Minibinder variants against an ASCH domain-containing protein

Target, a bacterial ASCH domain-containing protein: MTGPHALKPFLLAFPGPLRDRLVAAVLSGEKVATTGLLAEYEIEDEELPEPGERWGLIDSDGREVAVVEVTEVRVLPLGEADLRLALDEGEGYLSVAQWREAHERFWHSEEMREALGDPDFLVDDETPVVVERFHVVRD

Starting binder and first template: MEEKFRKIYDSGLLTIEQMRDLADRFGNKKLQEVAEKMEKNRGDRKKVEELFKEFLFLLIRRMPGYTFD

Structure prediction before any mutation:
């Protein structure tokens, strides 16, 4: 495999209105961070992304519409998520509480629990999350 | 659970061709196998629906930061 012409997809939600909003937020520069569970990487036995790594942003039509470059990757306890992160998610959160409520609703969903293989999965302040920061690559 | 995945399925926005392309771009054997089975079973609606859900469970683990809203 040579070069970045076959970039890994950067998927924000499933296709539809949510993906459209998130893709627009990335393209506008409003969304410069995303937060996932460390457990998601562990169950796939995947390495974390590294600064400088590039991914292809995929729209709801399945097209690569931009290249994003990872600028920072941090693993931290969920309880350390702060307002700067909530704002940088570019999803309209105005507080850490709003950010946390939305993420926990998904992380505790049947869909996520089944995907992780843990029907009783729960997060708490000590649960490790992966914060990835990025920007759209401009020519 | 199945309600949200059903909504994605019914939208028609994630085609077998797109799933095959995503699987290849990820370079992930499990995703590739499921997409390939969907292609081979395209005429069997029930089988395709089962494989579609399997693909979504595998894919959701590669969407860090995903929320339903």
């Amino acid at each position: 495999m040579t070069g970045p012409h076959a970039l890994k997809p950067f998927l924000l939600a499933f296709p539809g209105p949510l993906r459209d909003r998130l893709v627009a937020a990335v393209l506008s520069g409003e969304k410069v961070a995303t937060t996932g569970l460390l457990a998601e990487y562990e169950i796939e036995d995947e390495e974390l992304p590294e600064p400088g790594e590039r991914w292809g942003l995929i729209d709801s039509d399945g097209r690569e519409v931009a290249v994003v470059e990872v600028t920072e990757v941090r693993v931290l306890p969920l309880g350390e998520a702060d307002l700067r992160l909530a704002l940088d998610e570019g999803e309209g959160y105005l507080s850490v509480a709003q950010w946390r409520e939305a993420h926990e609703r998904f992380w505790h969903s049947e869909e996520m629990r089944e995907a992780l293989g843990d029907p009783d999965f729960l997060v708490d302040d000590e649960t490790p999350v992966v914060v990835e920061r990025f920007h759209v690559v401009r020519d | 659970m199945e309600e949200k995945f059903r909504k994605i399925y019914d939208s028609g926005l994630l085609t077998i061709e797109q799933m095959r392309d995503l699987a290849d771009r990820f370079g992930n054997k499990k995703l590739q196998e499921v997409a390939e089975k969907m292609e081979k079973n395209r005429g069997d609606r029930k089988k395709v629906e089962e494989l579609f859900k399997e693909f979504l469970f595998l894919l959701i683990r590669r969407m860090p930061g995903y929320t339903f809203d």

All structures and binding effects described here were computed, and only experiments could confirm them.

The first design carried F26W, in binder helix 2, and was predicted to bind worse than the template. F26 had rested against target P9 and L11, and tryptophan kept both while also reaching target K8 and W55. Elsewhere, binder R61 lost its hydrogen bond to the backbone of target A115, and binder F5 left target E111. The larger ring may have shifted the binder at the expense of distant contacts.

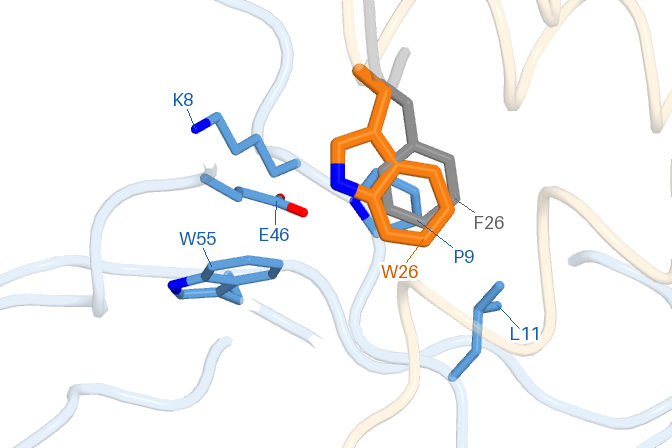
F26W, with the old side chain in gray, the new one in orange and target K8, P9, L11 and W55 in blue. Here and below, any dashes link polar atoms that lie close in one sampled model; the text follows the consensus of the predictions, so the two can differ.

L14Y, in the loop before binder helix 2, was predicted to bind far more weakly. L14 had sat against target P15, a nonpolar pairing well suited to leucine. The variant could not be placed reliably on the target, so its contacts were unknown. Possibly a long, rigid tyrosine did not fit beside the proline.

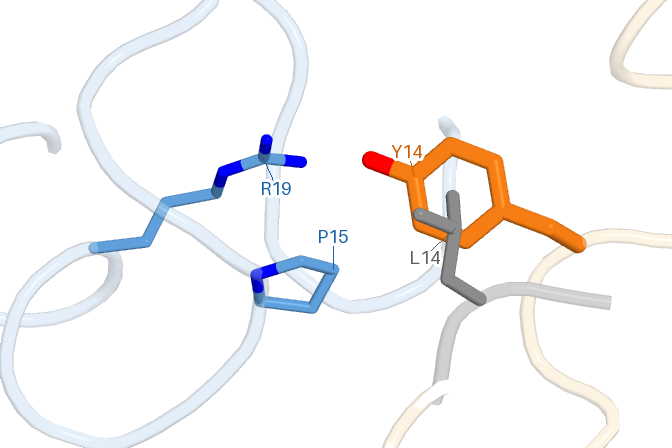
L14Y beside target P15 and R19.

With I60Y, in binder helix 4, the design was predicted to bind worse. Tyrosine retained the isoleucine's contacts with target F14 and F106, added target E111 and M112, and hydrogen-bonded to target S109. However, the backbone of binder P64 and G65 lost its hydrogen bonds to target T34 and T35, suggesting that the bulky ring displaced the binder's C-terminal loop.

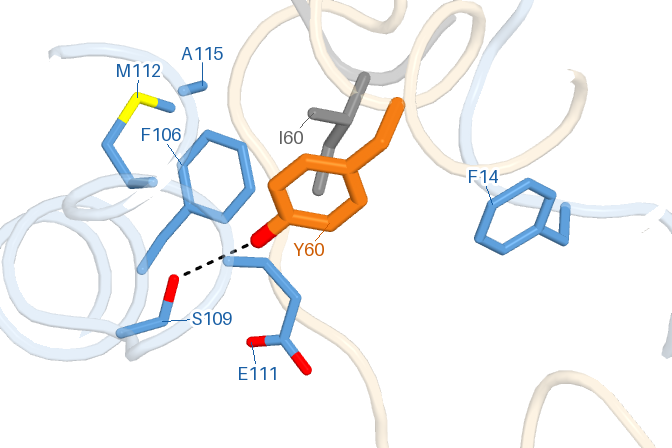
I60Y among target F14, F106, S109, E111 and M112.

The F26Y design was predicted to bind more weakly than the template. Where phenylalanine had touched target P9 and L11, tyrosine touched only P9, and binder L22 also came away from target L11. The added hydroxyl may have disturbed the fit of helix 2 on this nonpolar patch, at least in this template.

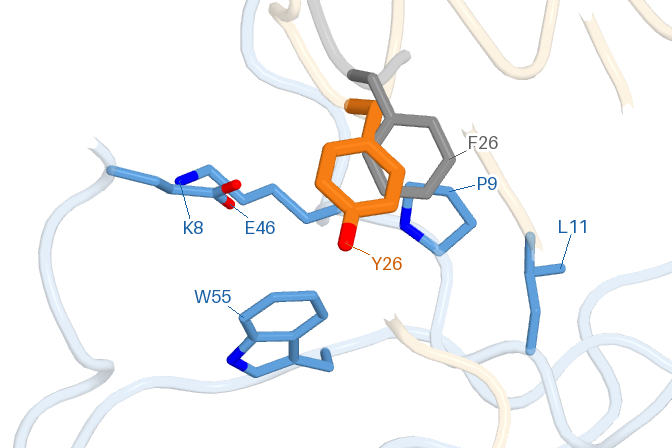
F26Y near target K8, P9, L11 and W55.

Shortening a helix 4 side chain with I60V gave a design predicted to bind worse. Valine still met target F14 but fell short of target F106, and the backbone hydrogen bond between binder G65 and target T35 disappeared. Together with I60Y, this suggested that the position needed enough length to span both aromatic rings, without the bulk of a ring of its own.

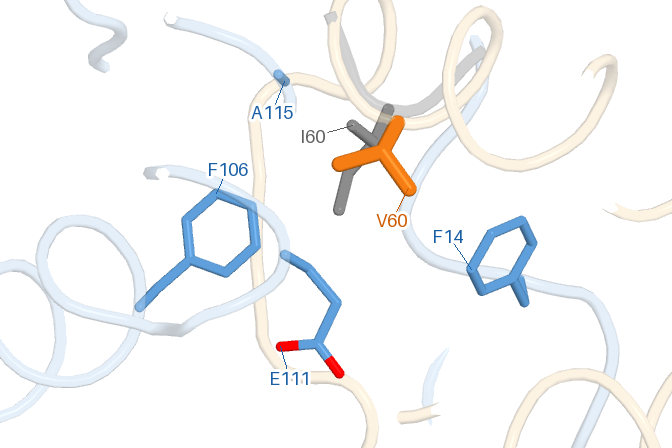
I60V with target F14, F106, E111 and A115.

F57L, also in helix 4, was predicted to bind far more tightly. Phenylalanine had leaned on target E114 alone, whereas leucine lay against both E114 and A115. Binder K53 gained a salt bridge to target E114, and binder K4 and P64 met target E111 and F10, respectively, although binder R25 lost its salt bridge to target E64. The smaller side chain probably let the binder settle closer to this target helix. This design became the template.

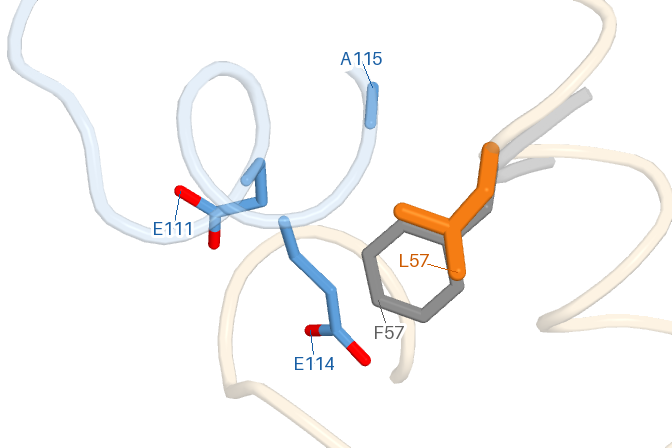
F57L facing target E111, E114 and A115.

On the new template, F5R in binder helix 1 was predicted to bind far worse. F5 had contacted target F14 and E111, and was one of several nonpolar binder residues gathered around that F14 ring. No dependable complex emerged for the variant. A likely cause was the cost of putting a charge into a hydrophobic cluster, even with a glutamate nearby.

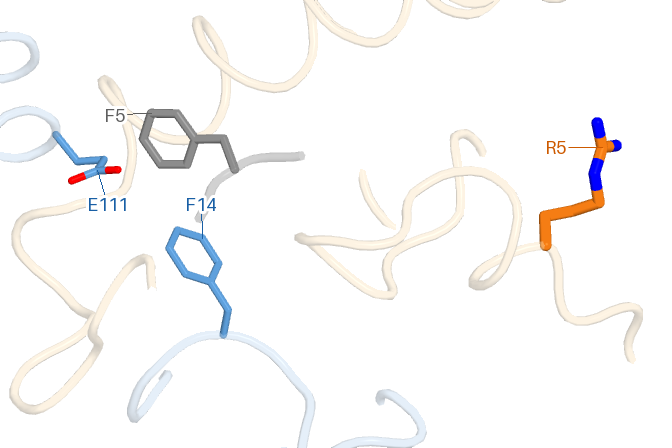
F5R laid onto the template's pose, with target F14 and E111.

A design with L22F, in helix 2, was predicted to bind more weakly. The ring kept leucine's contacts with target P9 and L11 and extended to target I58. Meanwhile, the salt bridge from binder K53 to target E114 broke, and binder L59 lost touch with target F14. As with F26W, extra bulk here seemed to unsettle other parts of the interface.

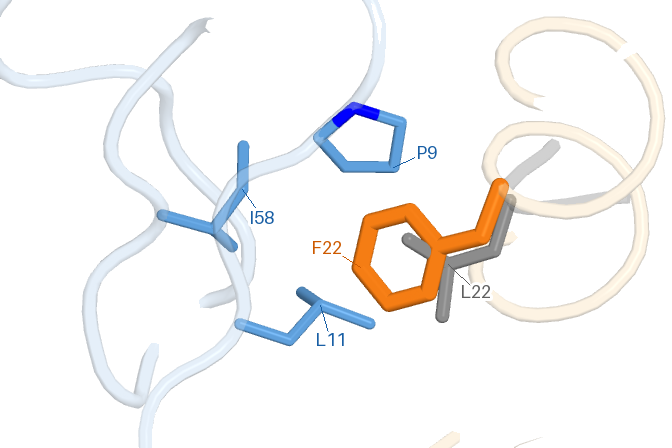
L22F next to target P9, L11 and I58.

L22V put a smaller residue at the same position and was predicted to bind far worse than the template. Valine only grazed target P9 and L11, against which leucine had been seated, and binder L57 lost its contact with target A115. Leucine appeared to be the best size of those tried, with too little reach costing more than too much bulk.

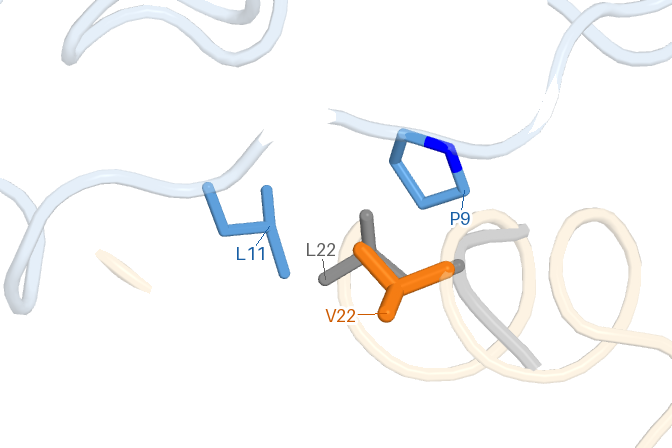
L22V with target P9 and L11.

The helix 4 mutation L56I was predicted to bind much more weakly. Both isomers touched target F14, so the residue's own contacts did not explain the drop. Among the changes around it, binder L59 left target F14 and binder F5 left target E111. Isoleucine branches closer to the backbone and suits helices less well, which may have disturbed the cluster around target F14.

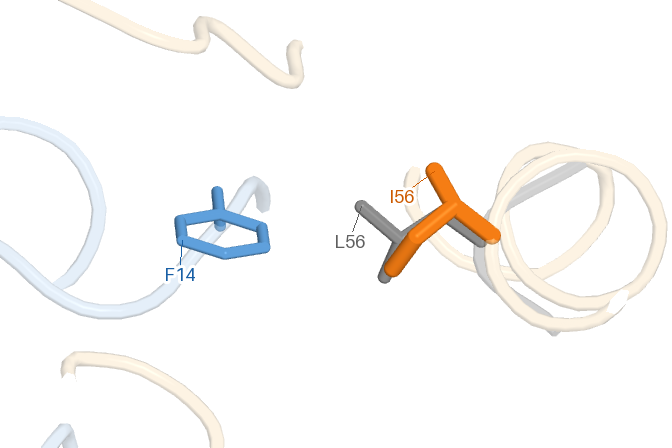
L56I beside target F14.

With L56P, the design was predicted to bind far worse. Leucine had helped to cover target F14, but the proline variant yielded no trustworthy binding pose for comparison. Proline lacks the amide hydrogen that a helix needs for its backbone hydrogen bonds, so it probably distorted helix 4 as well as removing leucine's shape.

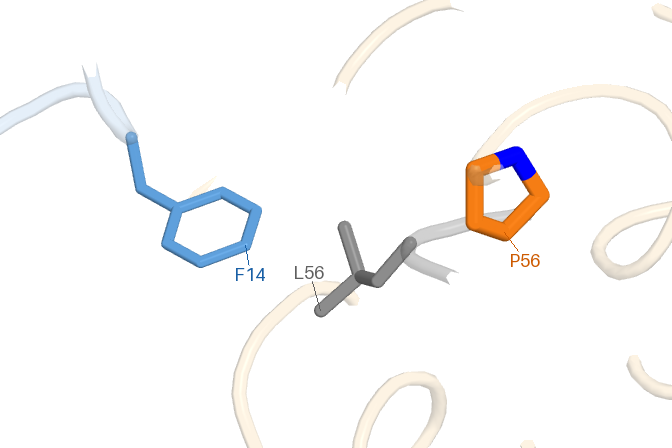
L56P beside target F14.

R25M, in binder helix 2, was predicted to bind far more weakly. In this template R25 lay against target P9 without the earlier salt bridge to target E64, and the variant's position on the target was too uncertain to interpret. The P9 contact alone hardly accounted for so large an effect, although a positive charge near target E64 may still have mattered.

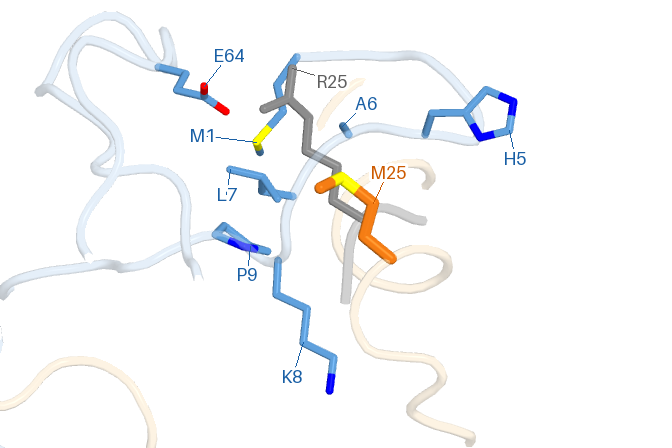
R25M near target L7, K8, P9 and E64.

F26Y was tried again, now alongside F57L, and was predicted to bind about as well as the template. This time tyrosine preserved phenylalanine's contacts with both target P9 and L11, and binder R25 regained its salt bridge to target E64. Tolerance of the hydroxyl may therefore have depended on whether the ring could stay on target L11. The template kept F26.

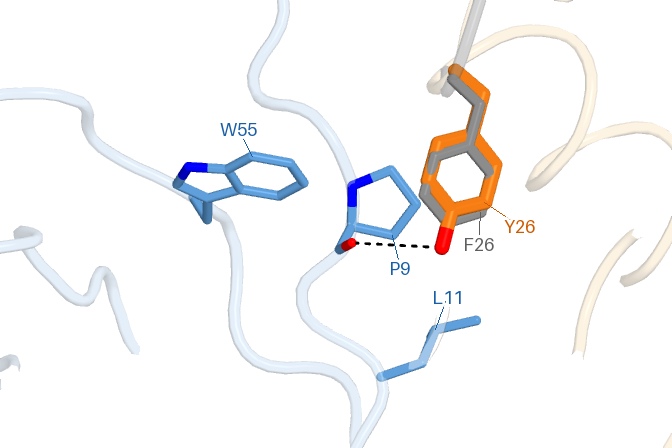
F26Y with target P9, L11 and W55.

The Y66P design, altered in the binder's C-terminal loop, was predicted to bind better. Tyrosine had contacted target A13 and F106. Proline instead nestled against target H103 and F106, while binder T67 took over the contact with A13 and binder P64 left target F10. Proline restricts backbone motion and may have held this loop in a shape suited to the target. The mutation joined F57L in the template.

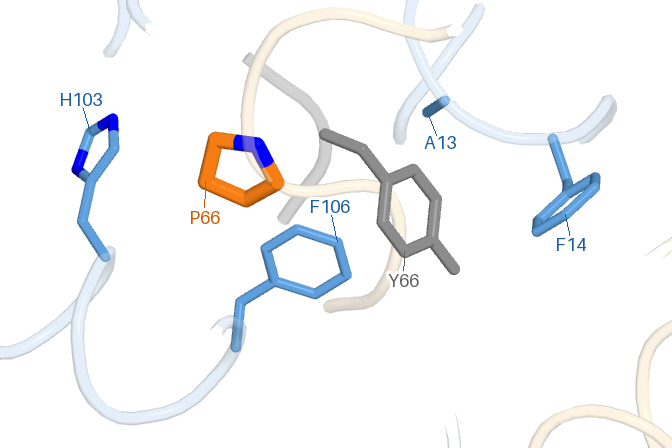
Y66P among target A13, F14, H103 and F106.

At the binder's C-terminus, D69M left predicted binding essentially unchanged. Aspartate had formed a salt bridge with target R21, whereas methionine merely brushed target L18. An ion pair at a mobile chain end often contributes little, which could explain why its loss was tolerated. The mutation was not carried forward.

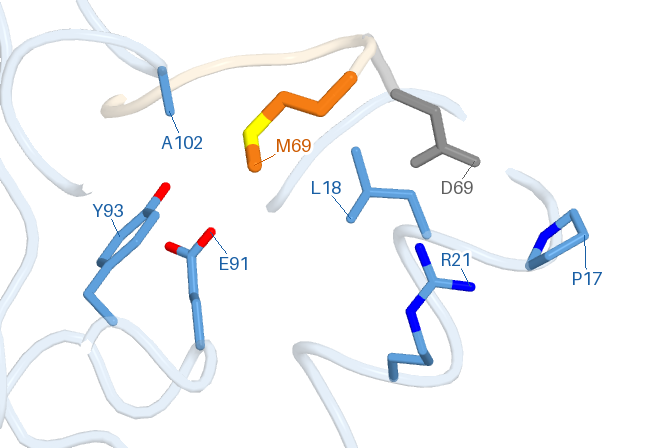
D69M near target P17, L18 and R21.

K53Q, in helix 4, was predicted to bind about as tightly as the template. Lysine's salt bridge to target E114 gave way to a hydrogen bond from glutamine to the same residue, and binder E2 came close to the like charges of target E110 and E111. A neutral hydrogen-bond donor seemed an adequate partner for target E114, but K53 stayed in the template.

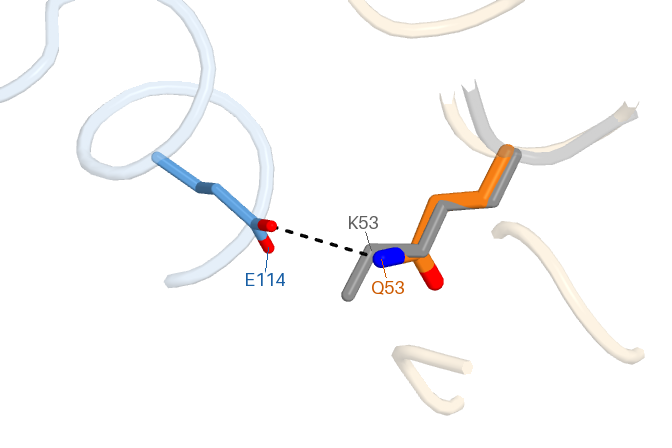
K53Q facing target E114.

A design carrying L13P, in the loop after binder helix 1, was predicted to bind worse. Both leucine and proline touched target P15 and nothing changed elsewhere, so the contacts offered no explanation. Proline may have imposed an unfavorable backbone shape on this particular loop.

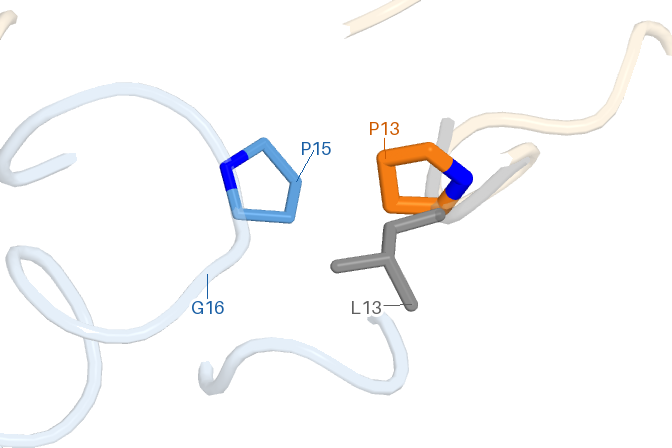
L13P next to target P15 and G16.

T67A, in the C-terminal loop, was predicted to bind more tightly. Threonine had touched target A13, F14 and F106. Alanine gave up A13, kept the other two and formed a main-chain hydrogen bond with the backbone of target F14. Nearby, a backbone bond from binder P64 to target G36 replaced the one from binder G65 to target T35. The small side chain probably let the two main chains approach more closely. T67A was added to the template.

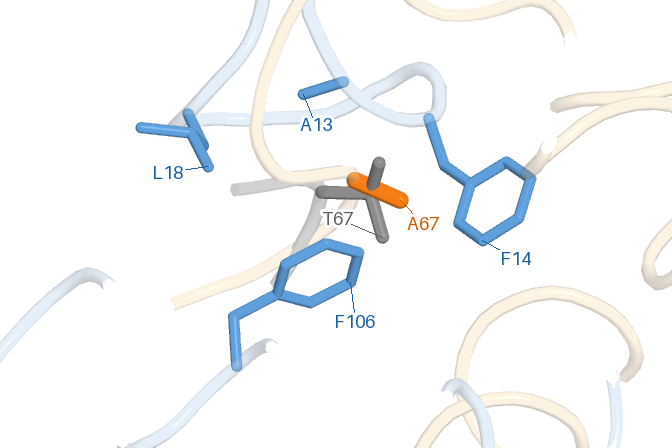
T67A with target A13, F14, L18 and F106.

With A67R at that same position, the design was predicted to bind more weakly. Arginine made salt bridges with target E89 and E91 and a hydrogen bond to target H103, but also approached the positive charge of target K31. Alanine's contacts with target F14 and F106 were lost, as were the loop's backbone bonds to target F14 and G36. The new ion pairs apparently could not make up for that close fit, and A67 was retained.

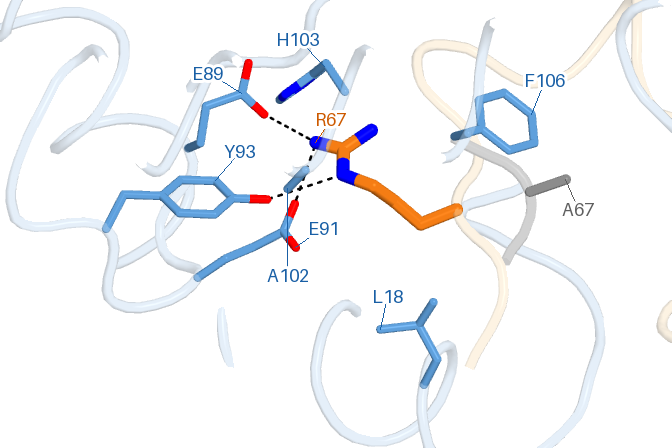
A67R among target E89, E91, H103 and F106.

The best design overall combined F57L, Y66P and T67A. It was predicted to bind far better than the starting binder, and its interface was modelled with confidence.

Best design: MEEKFRKIYDSGLLTIEQMRDLADRFGNKKLQEVAEKMEKNRGDRKKVEELFKEFLLLLIRRMPGPAFD

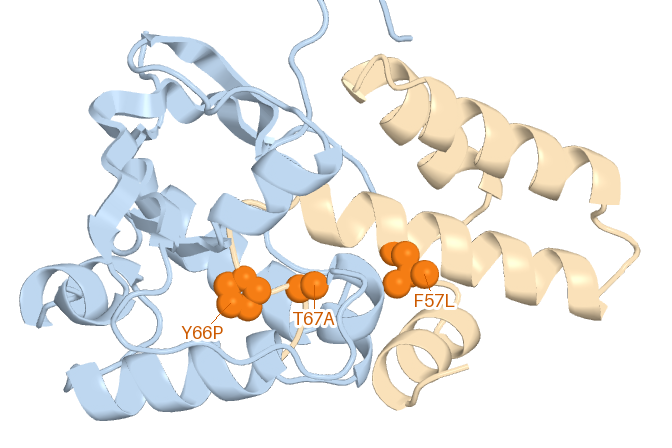
The whole final complex, with the target in pale blue, the binder in pale orange and binder L57, P66 and A67 as orange spheres.

Taken together, the predictions favored a closely fitted nonpolar surface around target F14, supplied by binder F5, I8, L56, L59, I60, M63 and F68. Phenylalanine at binder position 5, leucine at 56 and isoleucine at 60 outperformed every replacement tried. Leucines at binder positions 13 and 14 suited target P15, while target P9 and L11 were best served by binder L22, R25 and F26, with tyrosine at 26 tolerated only once F57L was present. Against target E114 and A115, the predictions preferred leucine to phenylalanine at binder position 57 and accepted either lysine or glutamine at 53. Binder R61 and R62 paired with target E44 and E46, but were never varied.

In the binder's C-terminal loop, the predictions favored proline at 66 against target H103 and F106, and a small alanine at 67 with the loop's backbone bonded to target F14 and G36. The charge at binder position 69 appeared dispensable. They disfavored larger aromatic residues at binder positions 14, 22 and 60, tryptophan at 26, valine at 22 or 60, isoleucine at 56, proline at 13 or 56, methionine at 25, and arginine at 5 or 67. Reaching additional target residues was often predicted to be a poor trade when it cost existing nonpolar contacts or backbone hydrogen bonds.